Redesigning a nanobody against an antibiotic biosynthesis monooxygenase

The target is an antibiotic biosynthesis monooxygenase from Ktedonobacterales: MIIVVFKHRPRAGVNLQEYDQFIKDLYLLGKQIPGFLSVSEYSAENGDRVAIEHFATMQALEQWRAFPEHIRMIQLGWERFYGSYTAQVCTTVSSVSWSVDSPVVKEEKG

The starting nanobody, numbered sequentially along its chain, is: QVQLVESGGGLVQPGGSLRLSCAASGFTLEDLHTYWVRQAPGKGPEWLSHMFRKGDRTKYTDSVKGRFTISRDNAKNTLYLQMNSLKPDDTAVYYCVAVDVLPPFEVYWGQGTQVTVSS

The predicted pose of the binder on its target:
Amino acid sequence: MIIVVFKHRPRAGVNLQEYDQFIKDLYLLGKQIPGFLSVSEYSAENGDRVAIEHFATMQALEQWRAFPEHIRMIQLGWERFYGSYTAQVCTTVSSVSWSVDSPVVKEEKG
Amino acid sequence: QVQLVESGGGLVQPGGSLRLSCAASGFTLEDLHTYWVRQAPGKGPEWLSHMFRKGDRTKYTDSVKGRFTISRDNAKNTLYLQMNSLKPDDTAVYYCVAVDVLPPFEVYWGQGTQVTVSS
């Protein structure tokens, strides 16, 4: 399991509705990549955004990064949308899940 | 210093052929994803062809499939695009692109070579 923590901030003065659509369109492209498992978007009160991306393998992440439509979207982000960003590539050491609707703690390694 | 330099462009009649070259210096094309991209006046970039980093797989956009062939000579550190059955709609500046998908994730562009298809 490969996790990418993508923290990003809109460029000053950008239309936020266009920004949000840009990010939505970016991740709609991700569905075309085998092994792009999921993405979750979060917004902070200060306007910062975080995406948590899950990939089955490092090869899947490489395919996503090499996908021409993704490269084009990155360049558009540099040109018009991003004020700043960081991307951290992580591996899952372990995971624990719990839900009130299914109150059994599940632990998984890796 | 990292550099991609395209050559082989020019004026050609419809139905003609050209072979574009893209020589890399300062880095090795082997184990990078490599592409040919064109941009016609007033249009956005069109990603025509992709050679995967291992050289084991290639992809083409429908508009050039069967007419264009991407290849790479690792010993010469050079990417090629063989263009056959050229049409006026193929008129554009042609760029080679190399992508290193390992951190920090780098994209290298050449300066482009002009291809003009005109009767």

All the structures and outcomes here come from computer predictions of the binding interface, and none has been measured.

Round 1 makes R53->A + K54->G in the binder's CDR2 loop. On this prediction, the pair would make binding weaker. R53 forms a salt bridge with the target's E62, which alanine cannot do, while K54 has no regular partner. The variant cannot be placed reliably on the target. The lost bridge is a plausible cause, though glycine may also loosen the loop. The starting design remains the running best.

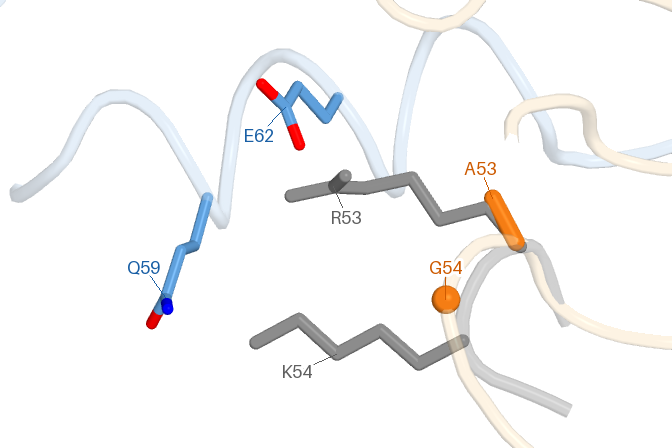
R53->A + K54->G overlaid on the earlier pose near target Q59 and E62, with old side chains in gray, new ones in orange and target residues in blue. In every panel, a dashed line is a polar contact in that particular model; some don't hold up in repeat predictions, and the text doesn't count them.

Round 2 tries Y35->W + H50->Y, and the computed verdict is that they destabilize binding. In CDR1, the binder's Y35 hydrogen bonds to the backbone of target A66 and rests against P68 and I71. H50, in CDR2, only grazes A66. Both replacements are larger and may crowd this patch of helix, but the model finds no convincing arrangement in which to check that.

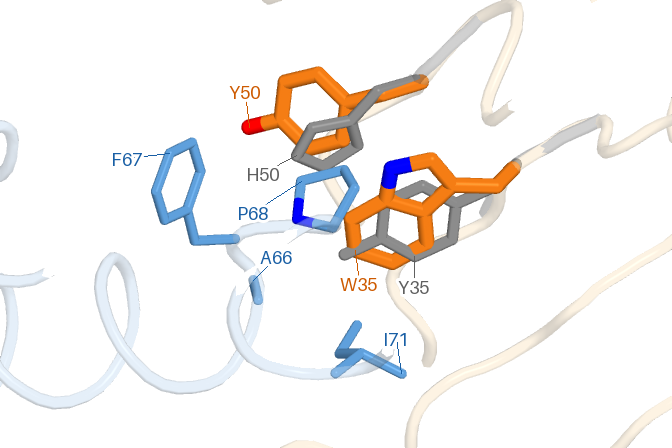
Y35->W + H50->Y overlaid on the earlier pose, with target A66, F67, P68 and I71.

If Y35->V + V101->P is made, as in round 3, the binder is predicted to bind worse. Valine lacks the reach and hydroxyl of Y35. In CDR3, V101 lies against target R65 and A66 and makes a backbone hydrogen bond to R65, and proline both restricts the backbone and removes its NH. Either change could explain why the pose becomes uncertain.

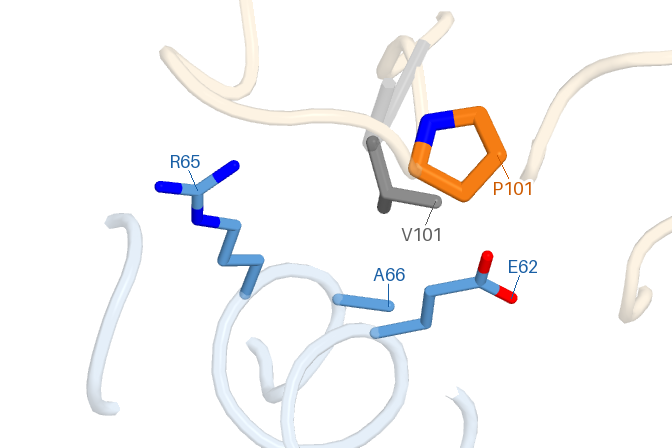
V101->P overlaid on the earlier pose, with target E62, R65 and A66.

Round 4 turns to P104->F in CDR3, and this form of the binder is predicted to grip the target far more tightly. Neither the proline nor the phenylalanine holds a steady contact with the target. The gains appear nearby, where the binder's L102 now meets target M58 and its F105 reaches I71. Replacing a rigid proline may let the loop settle more closely on the surface. This variant becomes the running best.

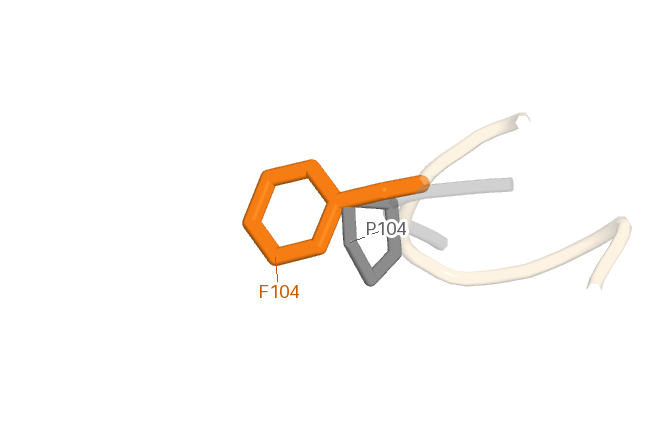
P104->F, with no target residue close enough to draw.

Given H50->F, the round 5 variant is expected to fall short of the running best. Where histidine just brushes target A66, phenylalanine leans on P68, and the binder's F52 picks up Q63. Across the interface, however, the binder's V107 loses target W78. The larger ring may shift how the nanobody sits, adding contact in one place at a cost in another.

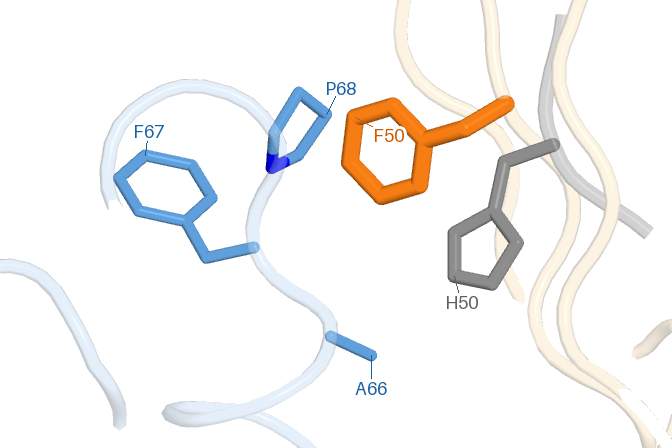
H50->F, with target A66, F67 and P68.

In round 6, H50->I reduces predicted binding. Isoleucine makes the same glancing contact with target A66 as histidine, while the binder's V101 slips off that residue. With both an aromatic and a branched replacement faring worse, extra hydrophobicity does not seem to be what this position needs.

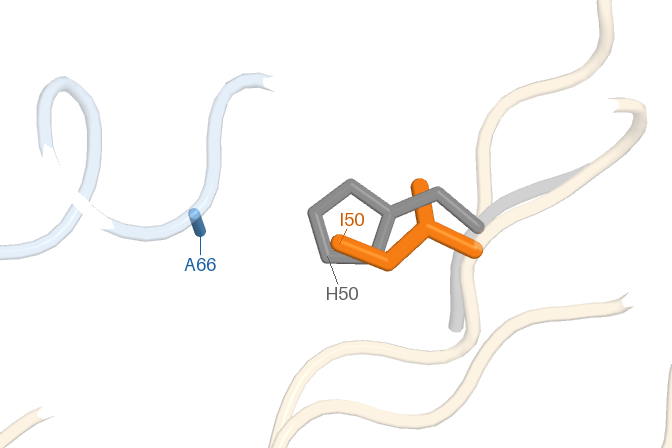
H50->I, with target A66.

Round 7 combines H50->L + V101->I, which on this prediction would make binding much weaker. In the running best, V101 fits against target E62, R65 and A66 and keeps its backbone bond to R65. Isoleucine adds just one carbon, yet the variant has no dependable pose. The fit may be tight, but other replacements of H50 score poorly on their own, so the blame cannot be pinned on position 101.

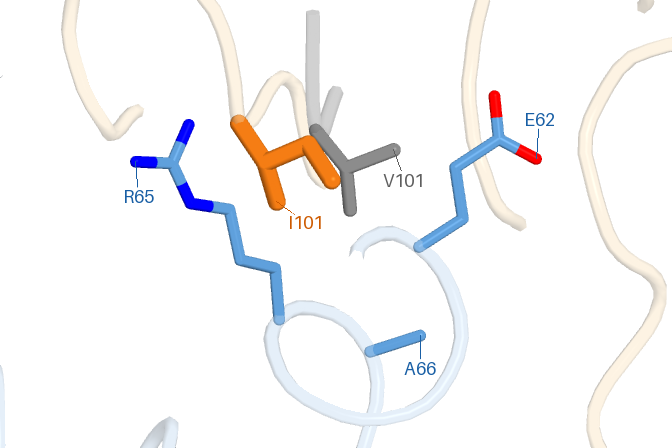
V101->I, with target E62, R65 and A66.

For V99->M in round 8, the computed verdict is a strong destabilization of binding. At the base of CDR3, both side chains touch target I71. With methionine, though, the binder's V101 loses target A66, F105 loses I71 and V107 loses W78. A compact valine probably lets the whole loop lie close, whereas the longer chain props it away.

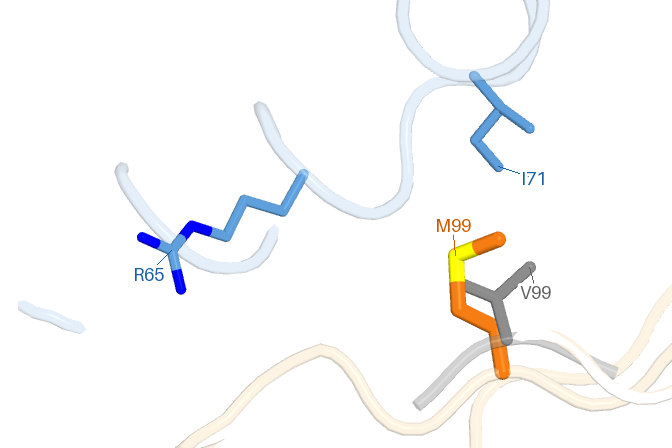
V99->M, with target R65 and I71.

If round 9's R53->Y + L102->R is made, the binder is expected to bind much worse. Tyrosine gives up R53's salt bridge to target E62 and finds no lasting contact. In CDR3, the new R102 keeps leucine's contact with target M58 and forms its own bridge to E62. Reaching the same glutamate from a different loop is apparently not enough to make up for what the pair disturbs.

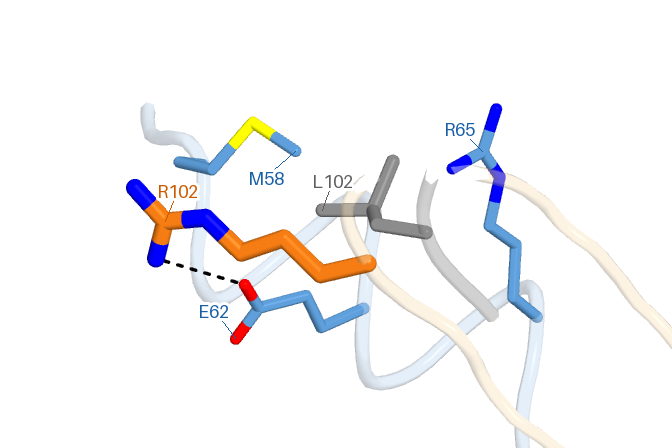
L102->R, with target M58, E62 and R65.

The R53->N + V101->Y form in round 10 is modelled as gripping the target far less tightly. Asparagine is too short and lacks the charge to replace arginine's bridge to target E62. Tyrosine puts a large ring where valine nestles against E62, R65 and A66. No trustworthy pose emerges, and the two effects cannot be separated.

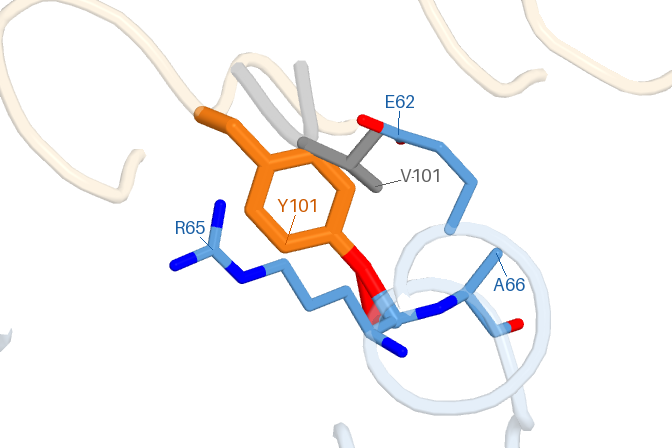
V101->Y, with target E62, R65 and A66.

Given R53->Y alone, the round 11 variant is expected to fall far short of the running best. Arginine both lies against target E62 and pairs with its charge, while tyrosine hardly reaches it. This change is enough for a large predicted loss without L102->R, which supports the idea that the salt bridge from position 53 matters.

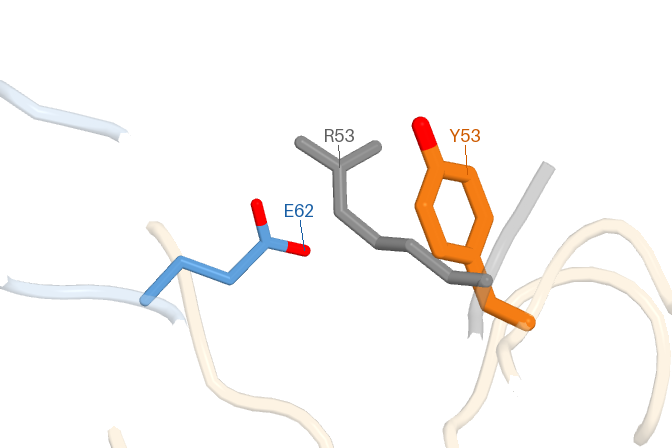
R53->Y, with target E62.

In round 12, G55->S + R57->L + V107->L boosts predicted binding. The two CDR2 positions stay clear of the target before and after. In CDR3, leucine keeps valine's contacts with target I71 and W78 and extends to Q75, and the binder's F104 now settles against Y85 and A87 in a target strand. A longer nonpolar side chain plausibly suits this largely hydrophobic patch, although none of the changes is tested alone. All three carry forward into the new running best.

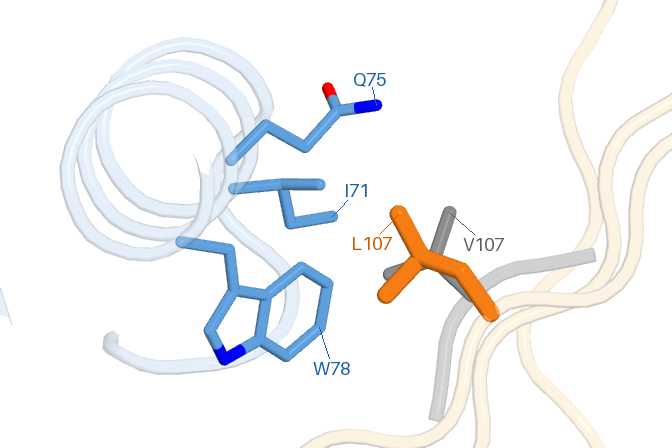
V107->L, with target I71, Q75 and W78.

Round 13 brings Y35->F + R53->L, and on this prediction binding would be much weaker. Phenylalanine keeps the ring that covers target P68 and I71 but lacks the hydroxyl that bonds to the A66 backbone. Leucine cannot pair with the charge on target E62. The model no longer settles on a pose, and since losing R53 is already costly, the hydroxyl's own worth remains unclear.

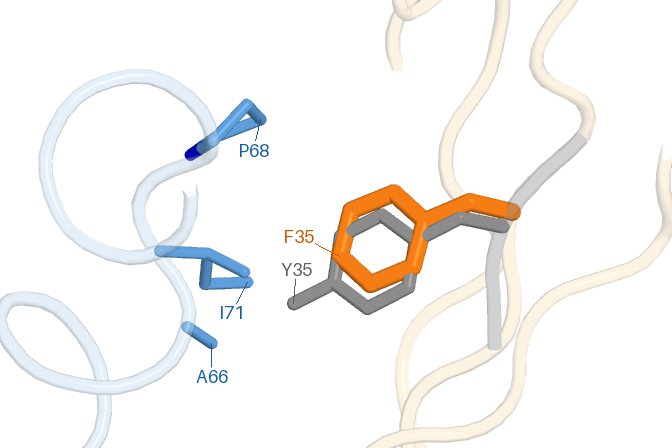
Y35->F, with target A66, P68 and I71.

Round 14 tests P103->Y in CDR3, with a computed verdict of destabilized binding. The backbone of P103 hydrogen bonds to target R65. With tyrosine that bond disappears, nothing steady replaces it, and the binder's L102 comes away from target M58. Unlike the proline once at 104, this one seems to hold the loop in a useful shape.

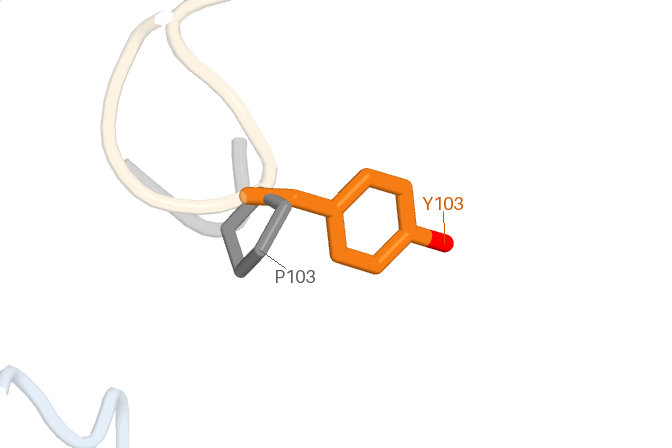
P103->Y, with no target residue close enough to draw.

If Y35->G is made in round 15, the binder is predicted to bind far worse. Glycine removes both the ring lying on target P68 and I71 and the hydroxyl reaching the A66 backbone, and the binder's placement becomes unreliable. As the only change made to Y35 by itself, it suggests that this side chain anchors the interface, though it may also support the nanobody's own fold.

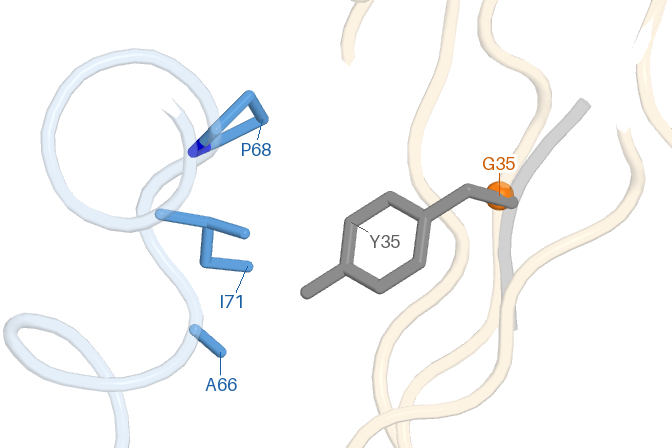
Y35->G, with target A66, P68 and I71.

The H33->W + F105->L form in round 16 is predicted to grip the target more tightly. In CDR1, tryptophan preserves histidine's hydrogen bond to target E62 and its packing on E62 and A66, and also spreads onto Q63. Its ring NH and broad face plausibly suit a site with both polar and nonpolar partners. In CDR3, leucine gives up phenylalanine's contact with target H70 but keeps R65, I71, I74 and W78. Elsewhere, the binder's H50 gains target P68 and F52 gains Q63, while F104 lets go of A87. The credit cannot be divided between the changes, and both are kept.

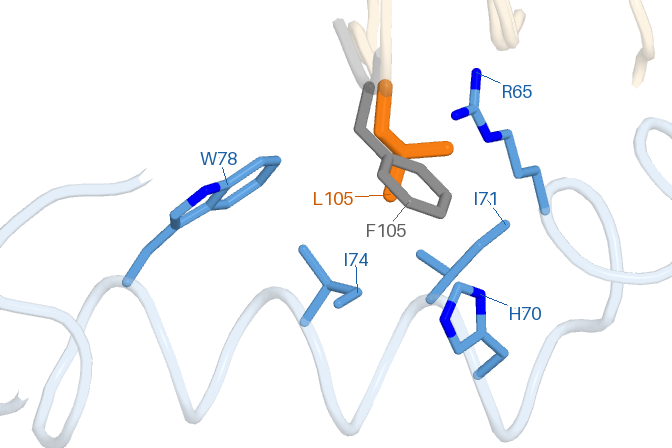
F105->L, with target R65, H70, I71, I74 and W78.

The best design overall carries H33->W + G55->S + R57->L + P104->F + F105->L + V107->L. It is predicted to bind far better than the start, and its interface is modelled with confidence.

Its sequence is: QVQLVESGGGLVQPGGSLRLSCAASGFTLEDLWTYWVRQAPGKGPEWLSHMFRKSDLTKYTDSVKGRFTISRDNAKNTLYLQMNSLKPDDTAVYYCVAVDVLPFLELYWGQGTQVTVSS

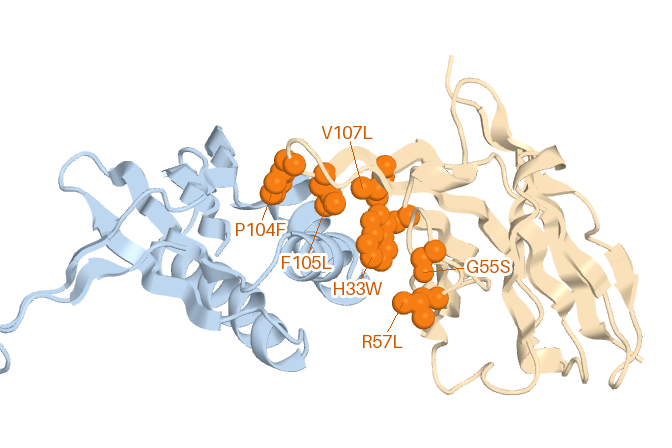
The whole final complex, with the target in pale blue, the binder in pale orange and side chains that differ from the start as orange spheres.

Against this target, the predictions favor a few polar anchors on a mostly helical surface. Target E62 is best served by arginine at binder position 53, alongside a hydrogen bonding ring at 33, tryptophan in the best design. Position 35 favors tyrosine, whose hydroxyl reaches the target's A66 backbone while its ring joins the binder's framework W47 over P68 and I71. Target R65 takes hydrogen bonds from the backbone of the binder's V101 and P103.

Around those anchors, the predictions favor nonpolar side chains of well-matched size in CDR3. Compact valines remain at 99, against target I71, and at 101, although 101 is never changed alone. Leucine at 102 covers target M58, and leucines at 105 and 107 share the patch formed by I71, I74, Q75 and W78. Position 104 prefers phenylalanine to proline, and in the best design its ring lies against target F6, I74 and Y85.

The predictions argue against giving up R53 or Y35, lengthening V99 to methionine, replacing P103 with tyrosine, or swapping H50 for a more hydrophobic residue. They favor adding contact only where the rest of the interface, especially CDR3, can stay seated.